# Fitting a nanobody to 5-hydroxyisourate hydrolase

An arginine sits in a loop of 5-hydroxyisourate hydrolase, offering a binder both a positive charge and a backbone to hydrogen-bond with. Nearby strands carry histidines, leucines and a tyrosine. Every structure and binding outcome described here is computed, and none is measured.

Target: MSAQRLLHIQDHLKIKKNNFPDHKMSQSPLTTHILNTAQGIPAAHVTVSVVRLEDKAWREIARGVTNSDGRCPGLLTSETFVPGIYKMKFAVDEYWQSLNLASFYPYIEVVFNISDASQKYHIALLLSPFSYSTYRGS

Starting nanobody: QVQLVESGGGLVQAEGSLRLSCLVSGDGFNAEMIGWYRQAPGKQREFVARILLGVLLFYADSVRGRFTISKDNSKKTLYLQMGSLQPEDTAVYYCRLDDAEAYWGQGTQVTVSS

Modelled complex:
Amino acid sequence: MSAQRLLHIQDHLKIKKNNFPDHKMSQSPLTTHILNTAQGIPAAHVTVSVVRLEDKAWREIARGVTNSDGRCPGLLTSETFVPGIYKMKFAVDEYWQSLNLASFYPYIEVVFNISDASQKYHIALLLSPFSYSTYRGS
Amino acid sequence: QVQLVESGGGLVQAEGSLRLSCLVSGDGFNAEMIGWYRQAPGKQREFVARILLGVLLFYADSVRGRFTISKDNSKKTLYLQMGSLQPEDTAVYYCRLDDAEAYWGQGTQVTVSS
């Protein structure tokens, strides 16, 4: 058992963060929330990267790791968020390995188009070892 | 905006029962997750029970079989039916809702006397 597995167990059993109000996530124009639907918990410690298509190549514009709530606060700023084609990549095999569970997906990529960068977008990922679903939340 | 108001806490004898309610105002009742957490004196806040996607129910091991989470969509109210209460269940119980943003209620005190 790894230290990551122990951290996941602690996160499941406790809500602990600085009791500051959560940052107004309206500051980040692109957010994600990863839910482990097999165990009914947020998926903590998942590496998330965001890339944008520029001149026929993907450019990484953000990278983060999900917290105990399964979120990446402050993943992007409005300064870097422009219209375009984006891809969000989730490194899920390390997550499942930390839980000592077999899984089918080494990683998951969600590709989407942003036409109005003045709006806010939320990408939910519903994750289980052999299935996933994603949708644009409100 | 979403607001959560818990009620139903109080003093109860060991082995007793109590039902908590959480009224959700605003458009958040059908959030990604909605559930209950608790914080005992001197301890960190911990997960108790939650509903994912409005239909999937999950419980902490310490309460499985004793607590039942449910909701009433017409009243926009989340419930926690607590049975076989023990002194270790003494805590402030919080309602939490997770959508694009996370929201907490102010909590309701549950005290279980021996």

Numbering runs sequentially along each chain, making that arginine the target's Arg71. Each mutant carries swaps in the nanobody and is compared with the parent, the best design so far.

## Phenylalanine 58 to leucine

In the binder's CDR2 loop, Phe58 rests against the target's Gln39 and Gly40. Can leucine do the same job?

The mutant comes out far behind in the prediction, with no reliable placement on the target. Glycine leaves its backbone exposed, and a flat ring probably covers it better than a branched chain.

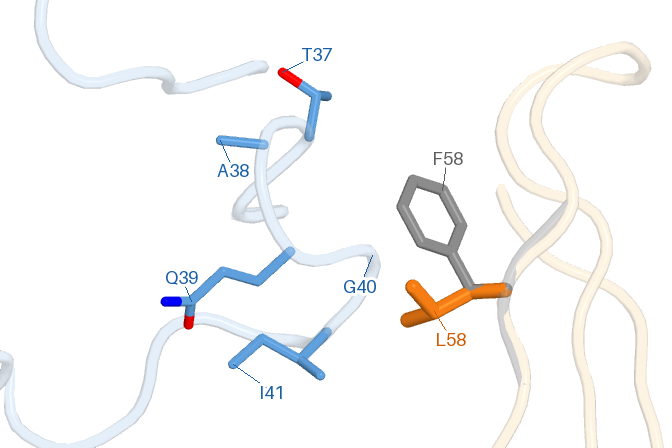
Phenylalanine 58 (old side chain, gray) to leucine (new, orange), overlaid on the parent's pose beside target Gln39 and Gly40 (blue). Dashes in these pictures mark polar contacts in a single prediction; the discussion ignores those that don't recur across predictions.

## Leucine 52 to isoleucine

Leu52, also in CDR2, touches target Thr37 and Gly40. Does moving its branch point matter?

The swap is predicted to strengthen binding greatly, and this mutant becomes the parent. Ile52 touches only Gly40, but binder Leu53 gains target Tyr135 and binder Leu56 gains Thr37. The benefit may lie in how the surrounding loop settles.

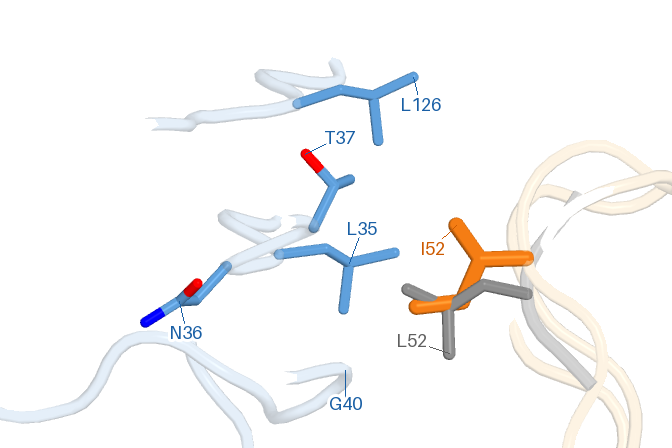
Leucine 52 to isoleucine, near target Thr37 and Gly40.

## Aspartate 99 to methionine

In CDR3, Asp99 touches target Ser138 and hydrogen-bonds through its backbone to target Arg71. What happens without its charge?

Methionine comes out ahead in the prediction and is kept. Both contacts persist while the pose shifts. A backbone bond needs no acidic side chain, though the contacts leave the gain unexplained.

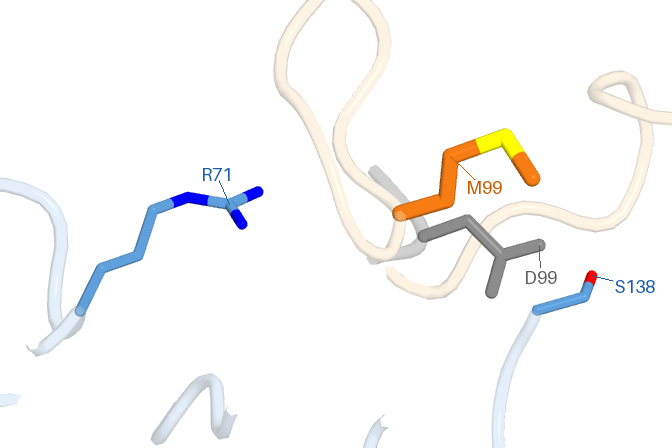
Aspartate 99 to methionine, with target Arg71 and Ser138.

## Glutamate 32 to aspartate, leucine 53 to tyrosine

Glu32 in CDR1 lies against target His33 and Leu35 and hydrogen-bonds to His122. Binder Leu53 meets target Leu126 and Tyr135. How do a shorter acid and a ring fare?

Together they strengthen predicted binding, and both pass into the parent. In a shifted pose, Asp32 hydrogen-bonds to His33, His122 and Tyr135, while Tyr53 keeps leucine's partners. Binder Ile52 gains target Leu35, and binder Phe58 gains target Thr37. The richer polar network plausibly helps, but neither swap can take the credit alone.

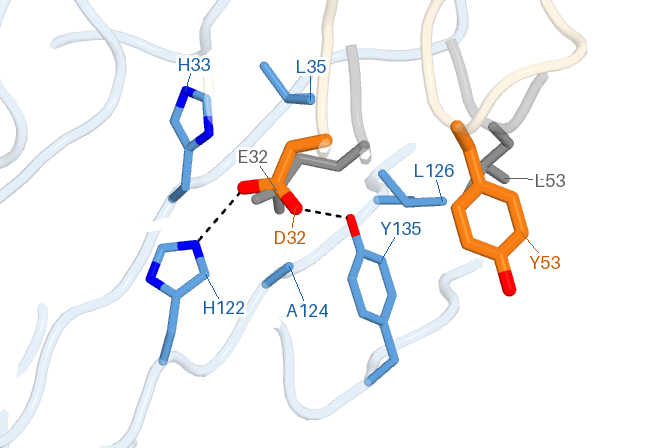
Glutamate 32 to aspartate and leucine 53 to tyrosine, among target His33, His122, Leu126 and Tyr135.

## Methionine 33 to leucine, methionine 99 to aspartate

Met33 in CDR1 leans on target Leu35, while binder Met99 contacts target Arg71 and Ser138. Can both be replaced?

Predicted binding weakens sharply, no dependable pose emerges, and the methionines stay. Restoring aspartate undoes an earlier gain, and leucine may fit less well than flexible methionine, but their shares cannot be separated.

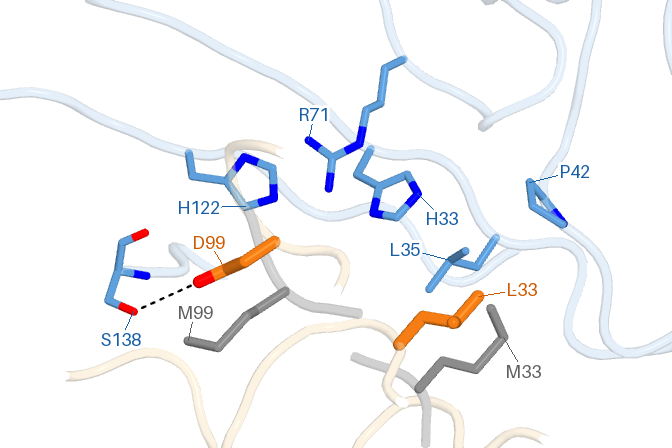
Methionine 33 to leucine and methionine 99 to aspartate, with target Leu35, Arg71 and Ser138.

## Arginine 50 to tyrosine

Arg50 in CDR2 hydrogen-bonds to the backbone of target Gly40. Will another hydrogen-bond donor serve?

This mutant falls far behind in the prediction, and its position is uncertain. Tyrosine's rigid ring may be unable to put a donor where arginine's flexible chain does.

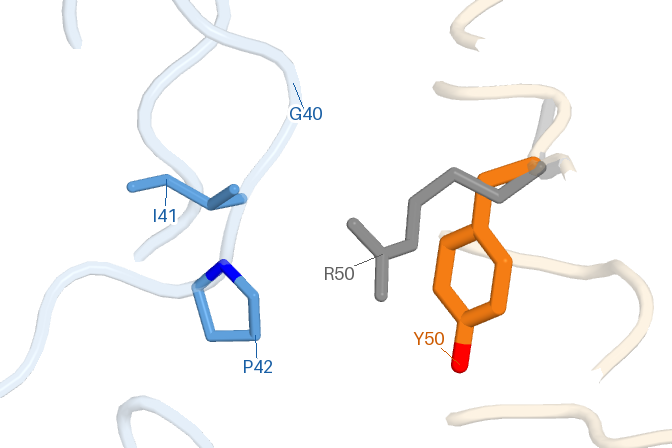
Arginine 50 to tyrosine, overlaid on the parent's pose near target Gly40, Ile41 and Pro42.

## Tyrosine 53 to leucine, alanine 102 to glycine

Binder Tyr53 sits against target Leu126 and Tyr135, while Ala102 in CDR3 only grazes target Arg71. What does trimming both do?

It is predicted to weaken binding greatly, so the parent stands. Both positions keep their partners, leaving no obvious explanation. Lost ring surface or a floppier CDR3 could contribute.

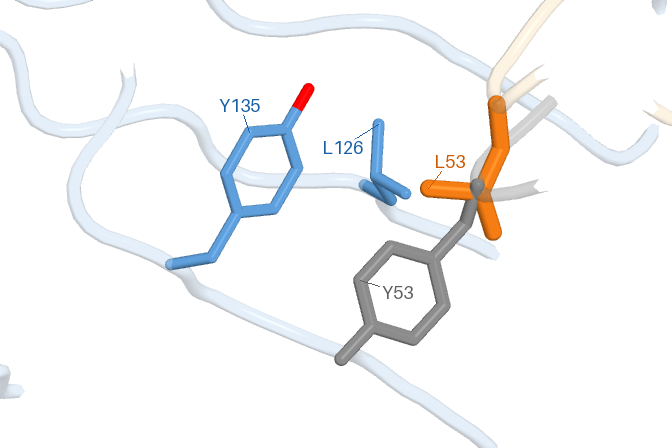
Tyrosine 53 to leucine, against target Leu126 and Tyr135.

## Aspartate 98 to serine

Asp98 in CDR3 touches target His33 and forms a salt bridge with Arg71. Can a hydroxyl stand in?

Serine comes out behind in the prediction and is dropped. It hydrogen-bonds to target His33 and Asp69, and binder Asp32 and Met33 gain packing against target His33 and Pro42, respectively. However, Arg71 loses both the salt bridge and its bond to binder Met99, which probably outweighs those additions.

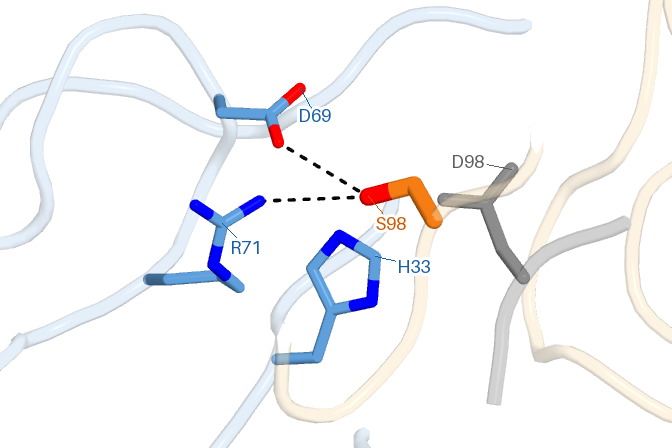
Aspartate 98 to serine, among target His33, Asp69 and Arg71.

## Alanine 100 to histidine

Ala100 in CDR3 touches target His122, and its backbone hydrogen-bonds to Arg71 and the backbone of Ser138. What does a larger side chain bring?

The prediction is about level, so the parent keeps alanine. His100 preserves those contacts and adds packing and another hydrogen bond at Ser138. The backbone seems to do the important work here.

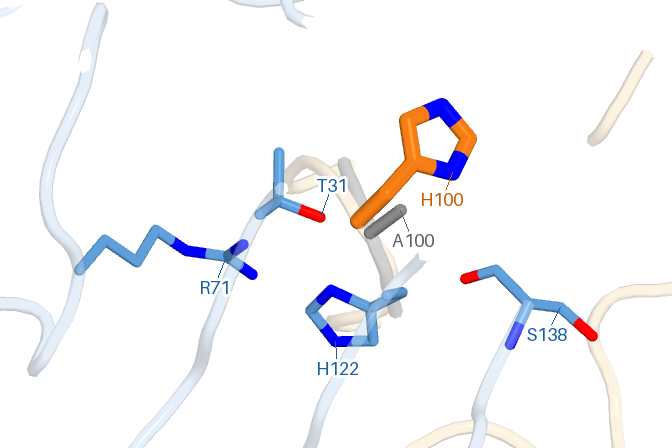
Alanine 100 to histidine, with the parent overlaid on the mutant's pose near target Arg71, His122 and Ser138.

## Isoleucine 52 to tyrosine

Binder Ile52 nestles against target Leu35 and Gly40. Would a ring suit this spot?

Tyrosine puts the mutant far behind in the prediction, without a trustworthy pose. The space is probably too tight for it.

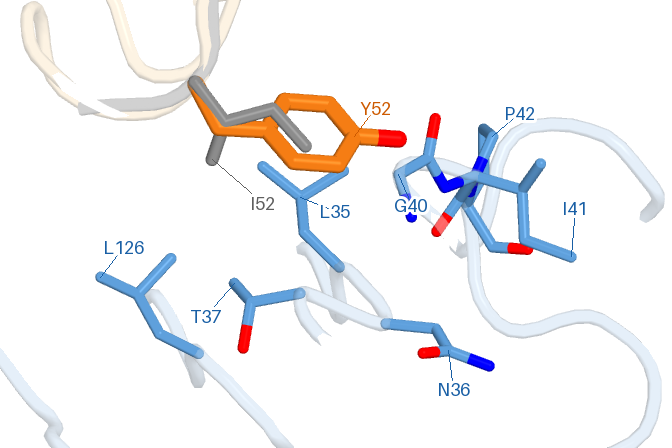
Isoleucine 52 to tyrosine, overlaid on the parent's pose by target Leu35 and Gly40.

## Aspartate 32 to valine

Binder Asp32 hydrogen-bonds to target His33, His122 and Tyr135, with hydrophobic residues nearby. How does a nonpolar side chain fare?

Modelled binding is much weaker. Val32 touches target Leu126 and Tyr135, but the hydrogen bonds vanish, the pose moves, and binder Ile52, Tyr53 and Leu56 each lose a contact. Aspartate may help hold CDR2 in place as well.

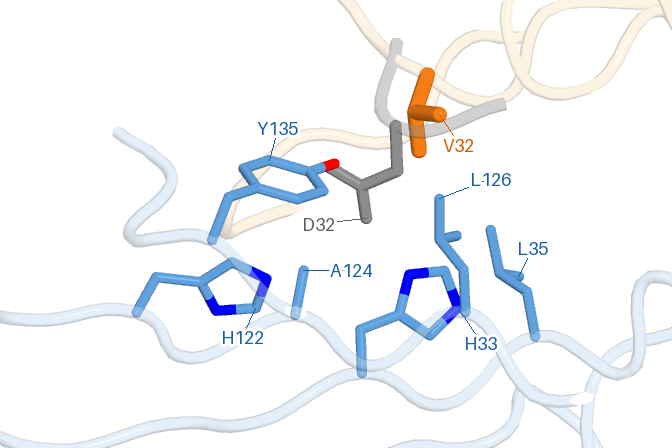
Aspartate 32 to valine, among target His33, His122, Leu126 and Tyr135.

## Phenylalanine 58 to tyrosine

Binder Phe58 now covers target Thr37, Gln39 and Gly40. Does adding a hydroxyl change anything?

Predicted binding is essentially unchanged, and phenylalanine stays. Tyr58 keeps the packing and adds a hydrogen bond to the backbone of Thr37. Alongside the leucine result, this suggests that the ring is what counts.

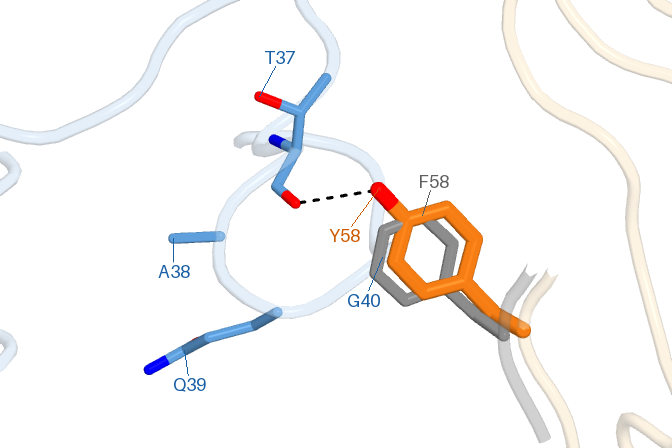
Phenylalanine 58 to tyrosine, over target Thr37, Gln39 and Gly40.

## Isoleucine 52 to threonine

Threonine branches as isoleucine does. Can it take over binder Ile52's contacts with target Leu35 and Gly40?

The swap is predicted to weaken binding severely, leaving no convincing pose. Branching alone appears insufficient, since threonine is smaller and more polar.

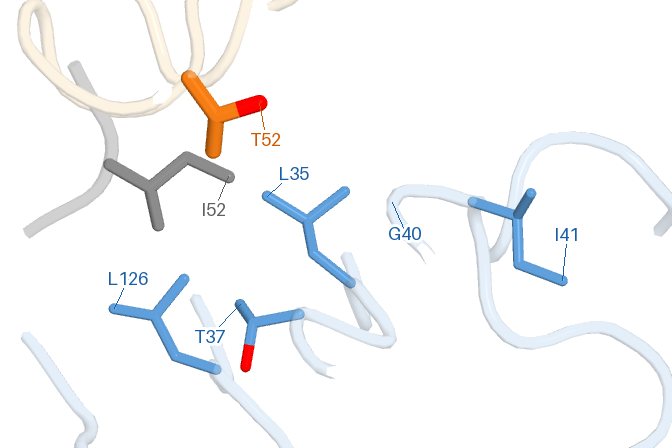
Isoleucine 52 to threonine, near target Leu35 and Gly40.

## Aspartate 32 to methionine, alanine 102 to tyrosine

Binder Asp32 bonds to the target's two histidines and Tyr135, while binder Ala102 just brushes Arg71. What if both grow?

The pair lands far behind in the prediction. In a shifted pose, Met32 spreads over target His33, Leu35, Ala124, Leu126 and Tyr135, and Tyr102 rests on Arg71. Broader packing apparently cannot repay the lost hydrogen bonds, although either swap could be responsible.

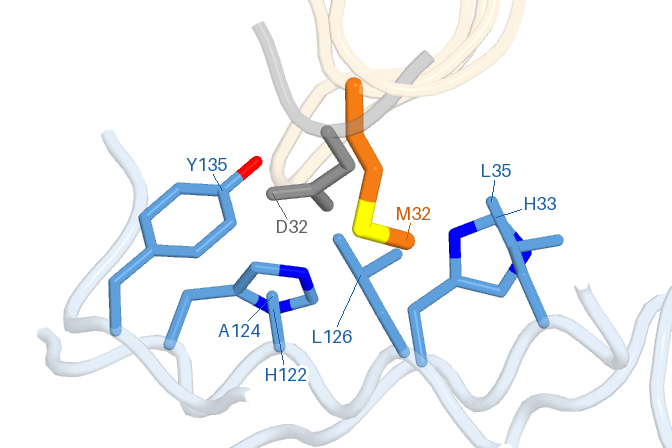
Aspartate 32 to methionine, among target His33, Leu35, Ala124, Leu126 and Tyr135.

## Aspartate 32 to lysine

Lysine can form hydrogen bonds too. Can it replace binder Asp32 against target His33, His122 and Tyr135?

Computed binding weakens greatly. Lys32 bonds to His122 and touches target His33, Leu35, Ala124 and Tyr135, but brings its positive charge near Arg71. The pose shifts and CDR2 loses contacts, so repulsion and bulk are both plausible causes.

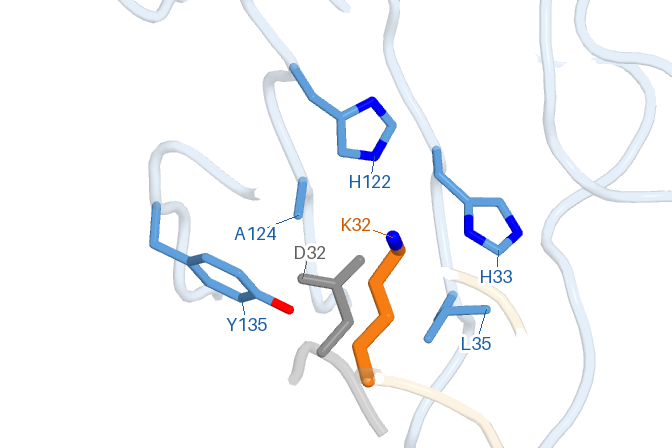
Aspartate 32 to lysine, with target His33, His122 and Tyr135.

## Aspartate 32 to threonine, phenylalanine 58 to serine

Binder Asp32 holds the same three partners, and binder Phe58 covers target Thr37, Gln39 and Gly40. Will small hydroxyl side chains do?

The mutant comes out far behind in the prediction, with an altered pose. Thr32 touches target Leu35 and bonds only to Tyr135. Ser58 touches only Gly40, bonding to its backbone. Losing the histidine bonds and losing the ring may both hurt.

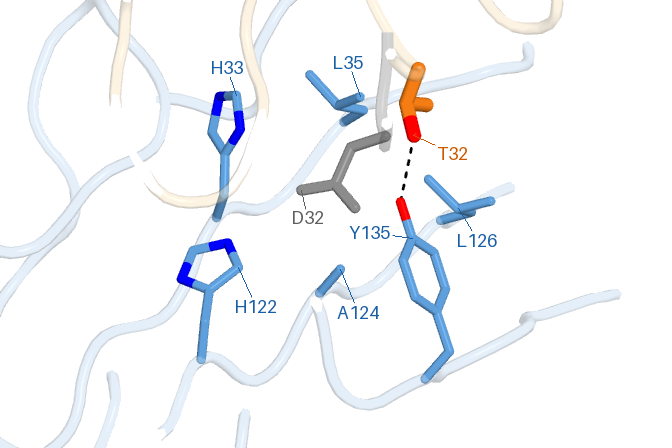
Aspartate 32 to threonine, near target His33, Leu35, His122 and Tyr135.

## What this target wants

The best design carries four swaps: glutamate 32 to aspartate, leucine 52 to isoleucine, leucine 53 to tyrosine and aspartate 99 to methionine. It comes out far ahead of the start in the prediction, with a confidently modelled interface.

Final nanobody: QVQLVESGGGLVQAEGSLRLSCLVSGDGFNADMIGWYRQAPGKQREFVARIIYGVLLFYADSVRGRFTISKDNSKKTLYLQMGSLQPEDTAVYYCRLDMAEAYWGQGTQVTVSS

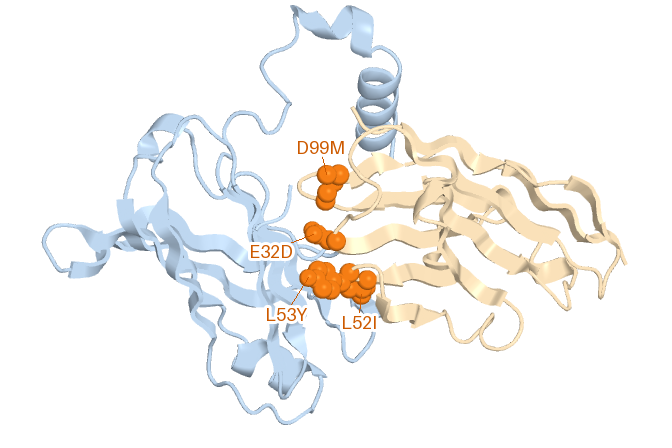
The final complex, with the target pale blue, the binder pale orange and side chains that differ from the start as orange spheres.

The predictions favor a short acid at binder position 32, facing target His33, His122 and Tyr135. In CDR2 they favor arginine at 50, isoleucine at 52 and an aromatic ring at 58, gathered around target Gly40. Tyrosine at 53 and methionine at 33 cover the target's leucines, though their support comes only from paired swaps.

In CDR3, the preferred arrangement is an acid at 98 pairing with target Arg71, backed by main-chain bonds from 99 and 100. Methionine is favored over aspartate at 99, while 100 accepts alanine or histidine.

The predictions argue against hydrophobic or positive side chains at 32, bulky or polar ones at 52, and removing the ring at 58. Extra contacts alone are a poor guide, especially when they cost an existing salt bridge or hydrogen-bond network.